A tryptophan sits among leucines and a valine on a helix of SsgA, a sporulation and cell division protein. Together with a nearby loop tyrosine and a short strand, it forms the site addressed by this 81-residue minibinder.

Target sequence: MHEVIAHGVPAALVALGAPEVEACLEYRVDDPYAVSMAFGAGCALGGSSVAWVFARKLLVDGVTTSAGLGDVRVRPYDPEQTVIEFWVDGACAVLLLRTEDIRAFLSATYRAVPLGSEWRRISWDEVLARLTEGQH

Starting binder sequence: MTKRTKELVEETKKEIEFVGLTKKEKKAADKLVDKFAKNLFKEVKAKGSSDDYEDEFLKDLLKYLIKKLKKYVKRRKRRNN

Predicted complex (target, then binder):
Amino acid sequence: MHEVIAHGVPAALVALGAPEVEACLEYRVDDPYAVSMAFGAGCALGGSSVAWVFARKLLVDGVTTSAGLGDVRVRPYDPEQTVIEFWVDGACAVLLLRTEDIRAFLSATYRAVPLGSEWRRISWDEVLARLTEGQH
Amino acid sequence: MTKRTKELVEETKKEIEFVGLTKKEKKAADKLVDKFAKNLFKEVKAKGSSDDYEDEFLKDLLKYLIKKLKKYVKRRKRRNN
Repeated sequence: MHEVIAHGVPAALVALGAPEVEACLEYRVDDPYAVSMAFGAGCALGGSSVAWVFARKLLVDGVTTSAGLGDVRVRPYDPEQTVIEFWVDGACAVLLLRTEDIRAFLSATYRAVPLGSEWRRISWDEVLARLTEGQH
Repeated sequence: MTKRTKELVEETKKEIEFVGLTKKEKKAADKLVDKFAKNLFKEVKAKGSSDDYEDEFLKDLLKYLIKKLKKYVKRRKRRNN
């Protein structure tokens, strides 16, 4: 199954007082641990260029408490909004999204691949073979 | 590798101690764990993915490895010999 779930949502770029932008949240069933977020006009389905790939679990945890210590960090901002931070080389983009939009996206992804069941979608023998033999 | 990745690797090596491997087999399994974590980290970074993505995938990969090791012990001709 190669189902893709994509939601366009408004996001506010907070760091520079910039206007609201459109963001695209995407989840692919064949990459079940990850979500992606792209900005601007070019939200593409099906594997076009994507700005940021990170764990679905970051969104799951981040809408209720601070989550992530790396390049992507997610935390609640207020009762209605969630912050997502993207860090590159000490610079940071800070985005506010509506928490209900994130929850709606996550709910759609749970219908396809429930949280905690991602392992069922992976051909682990192929992964072990690849990591043992080949990709150098 | 991150501190979390190193912690996950060490926890896995401790769990492998209880699988029933010989000492030689345990050494080989530990080397595979290190290799898998190292190679996965390279793949994730080459694709531009977050370190947190690596942690969840690696956790399930290492659980699968332990399951395979347990099956190996159970079914192999070394069931005591």

All structures here are predicted, and every binding verdict is computed from them rather than measured. Each design mutates the parent sequence, meaning the best binder so far, and is compared with it.

## Design 1: Position 36

Is Phe36→Leu positive, negative or null for affinity?

Prediction: Positive, most likely. On the binder's second helix, phenylalanine touches target Leu128, Leu131 and Thr132. Leucine keeps just the two leucine contacts, while binder Leu61 gains one with target Val127. The smaller side chain may let the helices settle together. Leu36 joins the parent sequence.

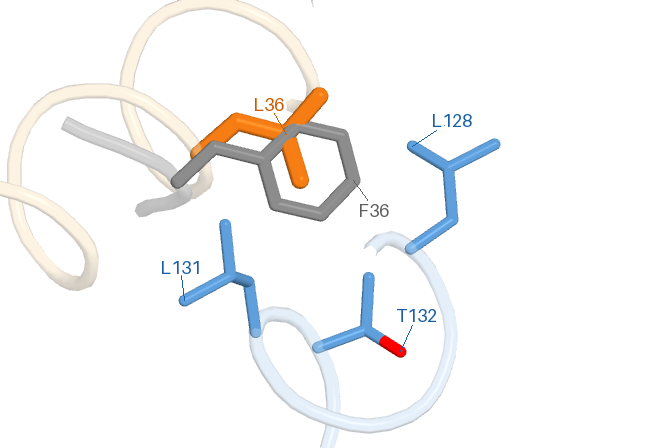
Phe36→Leu, with the old side chain in gray, the new one in orange, and target Leu128, Leu131 and Thr132 in blue. These views use one predicted model apiece and draw its polar contacts as dashes; some don't hold up in repeat predictions, and the text doesn't count them.

## Design 2: Position 4

Could Arg4→Glu give the binder a tighter hold on the target?

Prediction: No, the hold stays similar. Neither side chain makes a lasting target contact from this spot on the first helix, which probably explains why reversing the charge matters little. Arg4 stays.

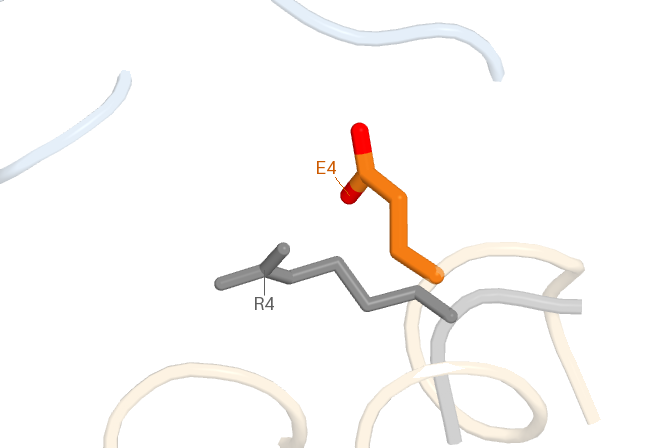
Arg4→Glu, with no target residue near enough to draw.

## Design 3: Position 53

Does Tyr53→Glu raise binding?

Prediction: It doesn't; it lowers it sharply. Tyrosine, early in the binder's third helix, hydrogen-bonds to target Asp31 and rests against target Tyr33 and Ala34. The mutant cannot be placed reliably, so its contacts are unknown. Losing the ring and bringing an acid near an aspartate are both plausible costs. Tyr53 stays.

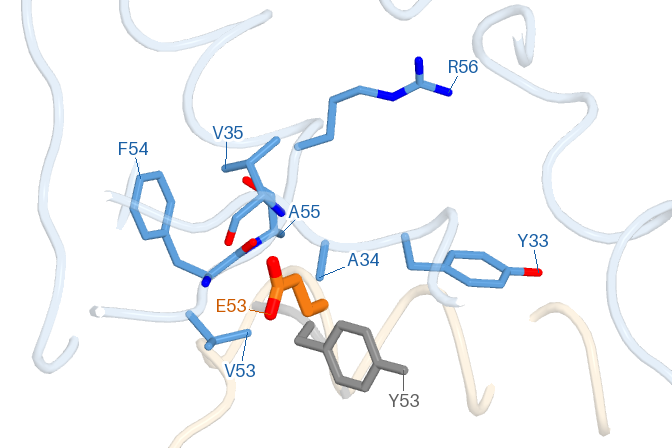
Tyr53→Glu overlaid on the parent's pose, near target Tyr33, Ala34, Val53 and Phe54.

## Design 4: Positions 56 and 60

How do Glu56→Arg and Asp60→Glu together affect affinity?

Prediction: Affinity decreases greatly. On the third helix, Arg56 still touches target Tyr33 but puts a positive charge beside target Lys57, where glutamate offered a negative one. The longer Glu60 loses aspartate's hydrogen bond to target Tyr33 and its contact with target Trp119. Either mutation could be responsible, and a new contact between binder Tyr53 and target Phe54 does not compensate. Neither is kept.

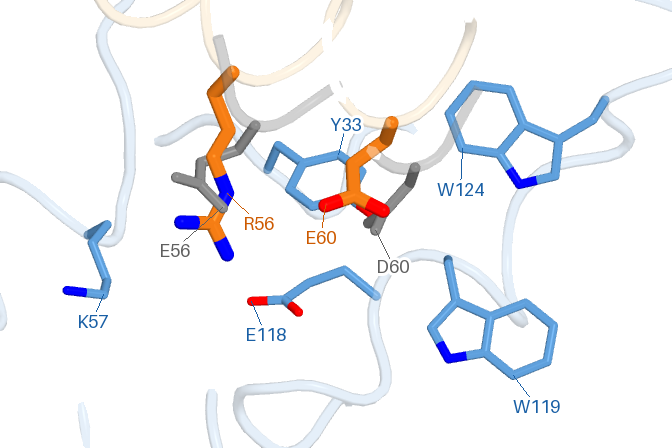
Glu56→Arg and Asp60→Glu among target Tyr33, Lys57, Glu118, Trp119 and Trp124.

## Design 5: Position 57

If you don't mind my asking, does Phe57→Asn reduce the binder's hold?

Prediction: Yes, the hold is greatly reduced. Phenylalanine reaches from the third helix into a hydrophobic cluster of target Tyr33, Ile122, Trp124 and Val127. Small, polar asparagine probably cannot fill that space, though the mutant yields no trustworthy arrangement to inspect. Phe57 stays.

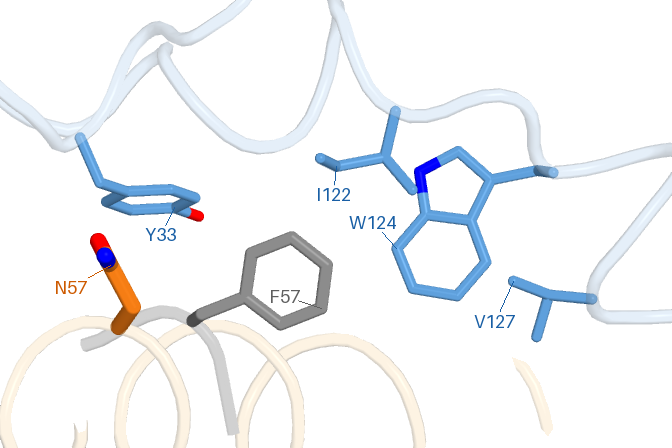
Phe57→Asn beside target Tyr33, Ile122, Trp124 and Val127.

## Design 6: Positions 39 and 53

Would you rate Asn39→Lys with Tyr53→Lys as positive, negative or null for affinity?

Prediction: Negative, most likely. On the second helix, Lys39 preserves asparagine's hydrogen bond to the target backbone at Leu131 and adds another at Glu133. Binder Lys53 forms a salt bridge with target Asp31 but loses contact with target Tyr33. The lost aromatic packing may outweigh the polar gains, although the two mutations cannot be separated. Both are dropped.

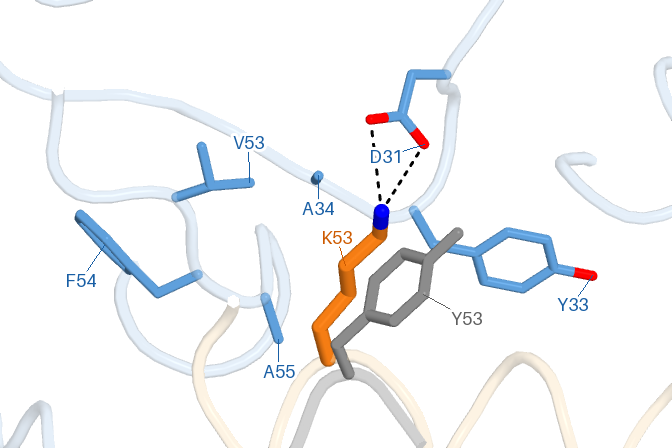
Tyr53→Lys near target Asp31, Tyr33, Ala34 and Val53.

## Design 7: Positions 39 and 56

Could Asn39→Phe and Glu56→Leu tighten the binder's hold?

Prediction: No, the hold is much looser. Phe39 touches target Leu131 and Gln135, but its ring cannot make asparagine's hydrogen bond. Leu56 remains against target Lys57 without a complementary charge. Binder Lys35 and Ser50 also lose their hydrogen bonds to the target backbone, suggesting a wider disturbance from one or both mutations. The parent sequence stands.

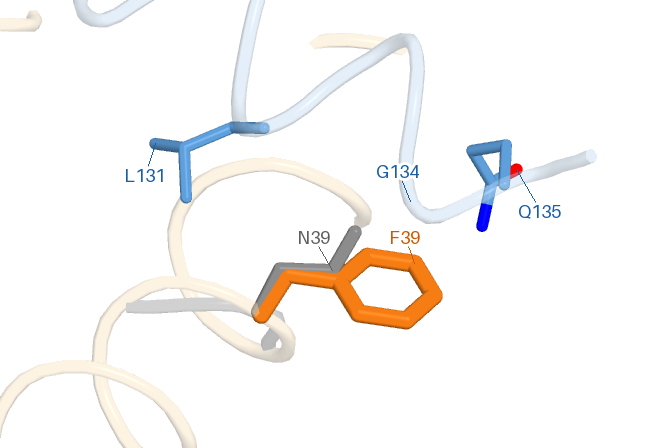
Asn39→Phe beside target Leu131, Gly134 and Gln135.

## Design 8: Position 55

Would you say Asp55→Tyr raises binding?

Prediction: It does. Neither residue steadily touches the target from this third-helix position, and binder Glu56 loses its contact with target Tyr33, so the contacts do not explain the gain. Tyr55 is carried forward.

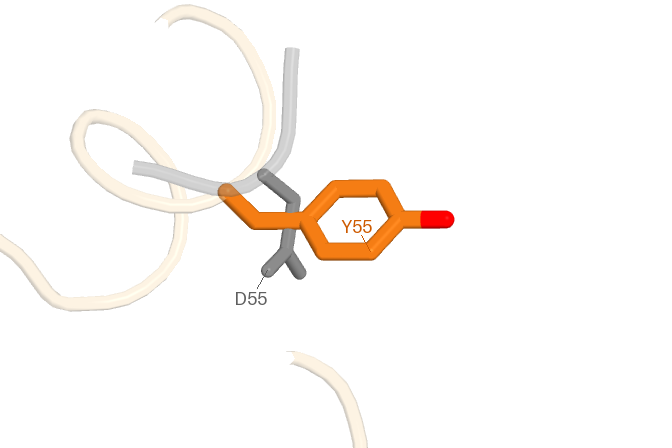
Asp55→Tyr, with no target residue within drawing range.

## Design 9: Position 40

What effect does Leu40→Lys have on affinity?

Prediction: Affinity decreases steeply. Leucine on the second helix lies against target Leu131, whereas lysine finds no stable partner. Its neighbours pick up some contacts, including a salt bridge from binder Lys42 to target Asp31, but binder Asn39 loses its hydrogen bond and binder Glu43 its salt bridge. A charge at this hydrophobic position seems to shift how the helix sits. Leu40 stays.

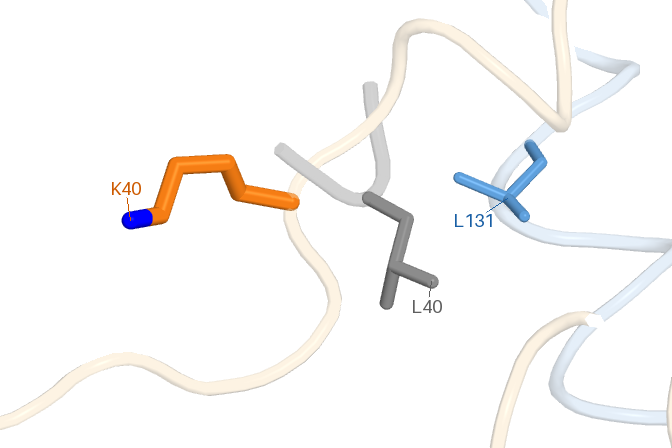
Leu40→Lys next to target Leu131.

## Design 10: Positions 43 and 50

May I ask whether Glu43→Gln with Ser50→Ala weakens the hold?

Prediction: Yes, the hold is reduced. Glutamate on the second helix forms a salt bridge with target Arg130, which neutral glutamine only grazes. In the following binder loop, Ala50 keeps serine's backbone hydrogen bond to target Val53 and its contact with target Phe54. The lost charge pair is the likelier cause, but it is not tested alone. Neither mutation is kept.

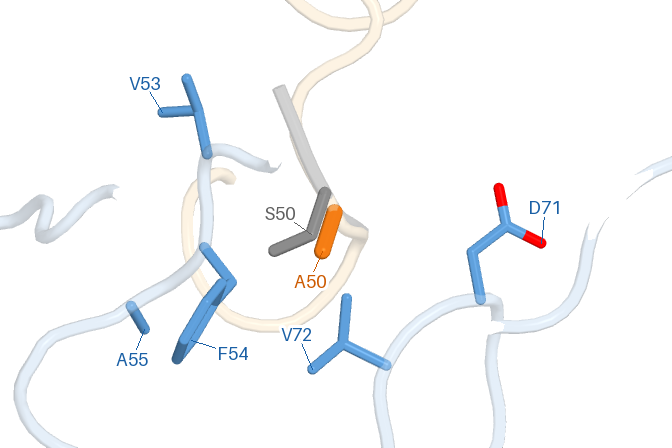
Ser50→Ala near target Val53, Phe54 and Asp71.

## Design 11: Positions 40 and 57

Is the pairing of Leu40→Met and Phe57→Tyr positive, negative or null for affinity?

Prediction: Negative, most likely. Methionine retains leucine's contact with target Leu131. Tyrosine still meets target Tyr33 and Trp124 but no longer reaches target Ile122 or Val127. Its hydroxyl may suit this greasy pocket poorly, though methionine could share the blame. The parent sequence is unchanged.

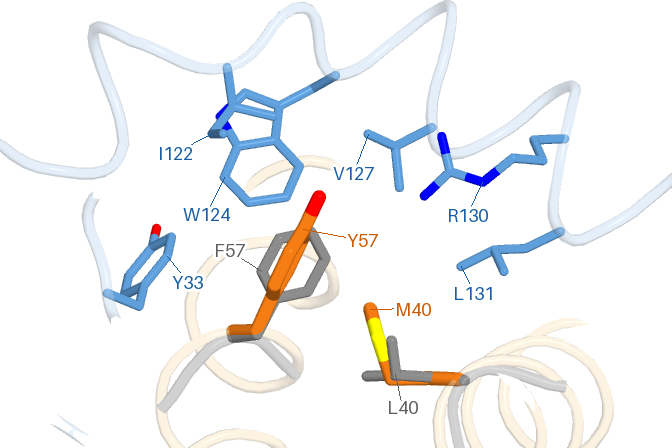
Leu40→Met and Phe57→Tyr with target Tyr33, Ile122, Trp124, Val127 and Leu131.

## Design 12: Position 39

Could Asn39→Trp give the binder a tighter grip?

Prediction: No, a far looser one. Tryptophan touches target Val127 and Leu131 but gives up the hydrogen bond to the latter's backbone. Binder Lys35 and Leu40 also lose their packing against the target. The bulky ring probably displaces its neighbours as well as removing a polar anchor. Asn39 stays.

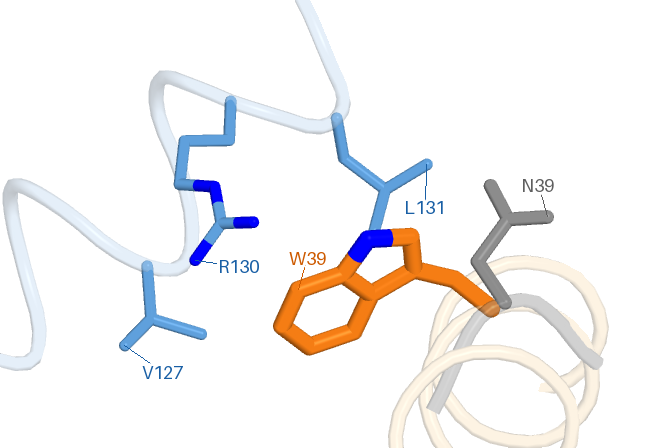
Asn39→Trp beside target Val127, Arg130 and Leu131.

## Design 13: Positions 4 and 49

Do Arg4→Glu and Ser49→Tyr together raise binding?

Prediction: They do. In the binder loop, serine only brushes the target, while tyrosine lies against target Val53 and hydrogen-bonds to target Asp31. Binder Glu4 and Thr2 now touch target Leu69, binder Asp51 bonds to the backbone of target Asp71, and binder Asp52 meets target Gly68. Since Arg4→Glu alone makes little difference in an earlier parent, tyrosine's longer reach may be the main contributor, but the two could cooperate. Both join the parent sequence.

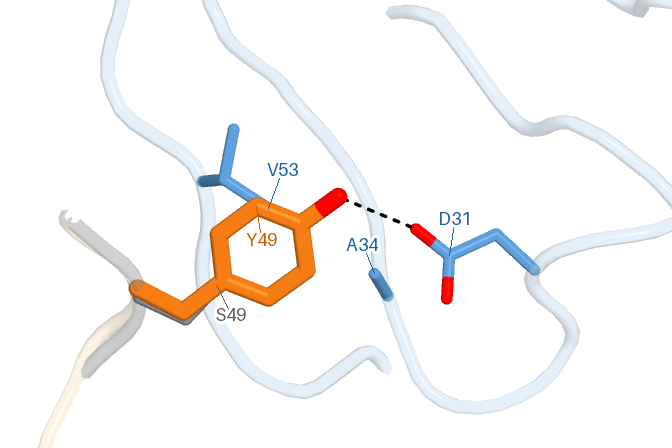
Ser49→Tyr near target Asp31, Ala34 and Val53.

## Design 14: Position 28

How would you evaluate the effect of Ala28→Glu on affinity?

Prediction: No discernible effect. This second-helix position has no persistent target contact before or after, so the added charge presumably faces solvent. Ala28 stays.

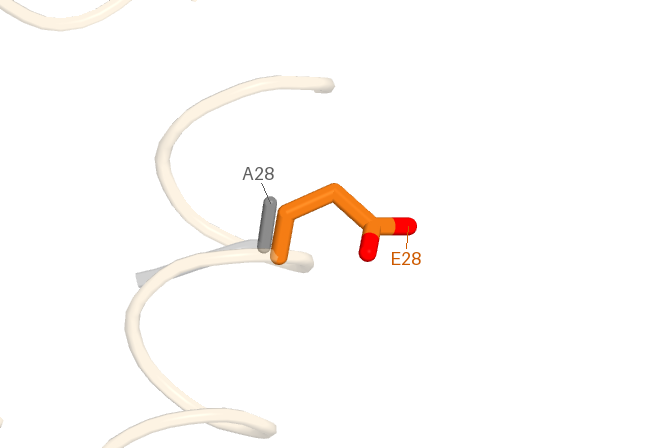
Ala28→Glu, with no target residue close enough to show.

## Design 15: Position 64

Forgive my asking, but does Tyr64→Ile reduce the binder's hold?

Prediction: No, the hold is about the same. Tyrosine on the third helix touches target Trp124, Asp125 and Leu128, hydrogen-bonding to the aspartate. Isoleucine keeps only the tryptophan contact. Binder Leu61 also leaves target Val127, while binder Lys68 gains packing against target Leu128, perhaps offsetting the losses. Tyr64 stays.

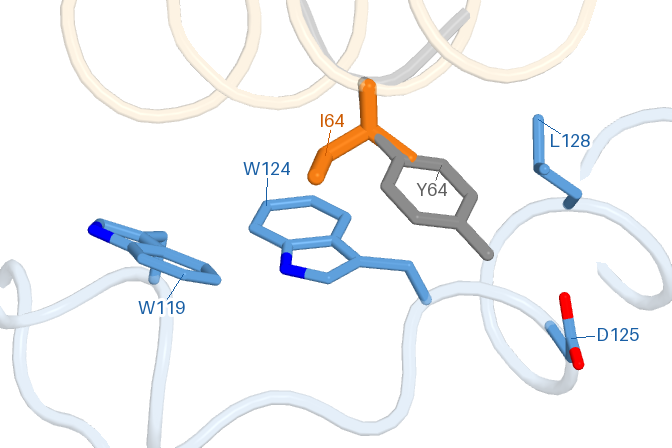
Tyr64→Ile among target Trp119, Trp124, Asp125 and Leu128.

## Design 16: Positions 35 and 64

Would you rate Lys35→His with Tyr64→Arg as positive, negative or null for affinity?

Prediction: Negative, most likely. On the second helix, His35 touches target Thr132 and Gln135 but lacks lysine's hydrogen bond to the threonine's backbone. Arg64 keeps only target Trp124, just as isoleucine does without penalty. The cost may therefore come from the change at position 35 or from arginine's charge beside a hydrophobic surface. Neither mutation is kept.

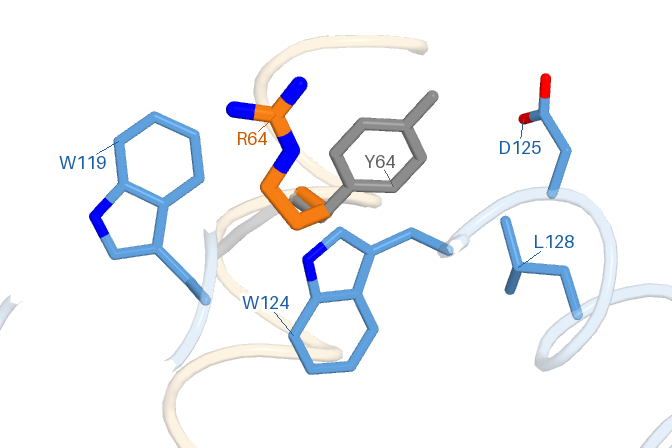
Tyr64→Arg among target Trp119, Trp124, Asp125 and Leu128.

## What SsgA wants from a binder

Design 13 is the best overall and is predicted to bind far better than the start. It carries Arg4→Glu, Phe36→Leu, Ser49→Tyr and Asp55→Tyr.

Final binder sequence: MTKETKELVEETKKEIEFVGLTKKEKKAADKLVDKLAKNLFKEVKAKGYSDDYEYEFLKDLLKYLIKKLKKYVKRRKRRNN

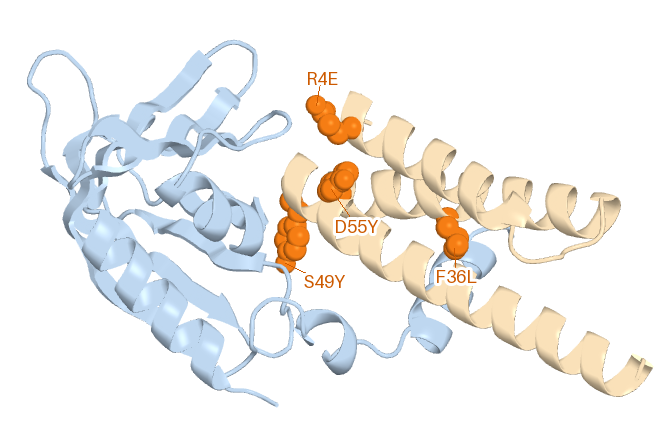
The final complex, with the target pale blue, the binder pale orange, and side chains that differ from the start as orange spheres.

The predictions favor a hydrophobic centre, with binder Phe57 in the pocket beside target Trp124, binder Tyr53 against target Tyr33, and leucines at binder positions 36 and 40 against target Leu131. At the edge, they favor binder Tyr49 reaching target Asp31, along with binder Glu4 and Tyr55, which both touch target Leu69 in the final model.

Around that centre, the favored designs keep their polar partners. Binder Lys35, Asn39 and Ser50 bond to the target backbone, and binder Asp60 bonds to target Tyr33. Binder Glu43 and Glu56 complement target Arg130 and Lys57. Apart from Asn39, these are tested only in paired mutations, so their individual importance is less certain. Binder position 28 tolerates glutamate, and position 64 tolerates isoleucine.

In the binder, the predictions disfavor charges at positions 40 and 53, added polarity at 57 and bulky rings at 39, even when the replacement brings new contacts.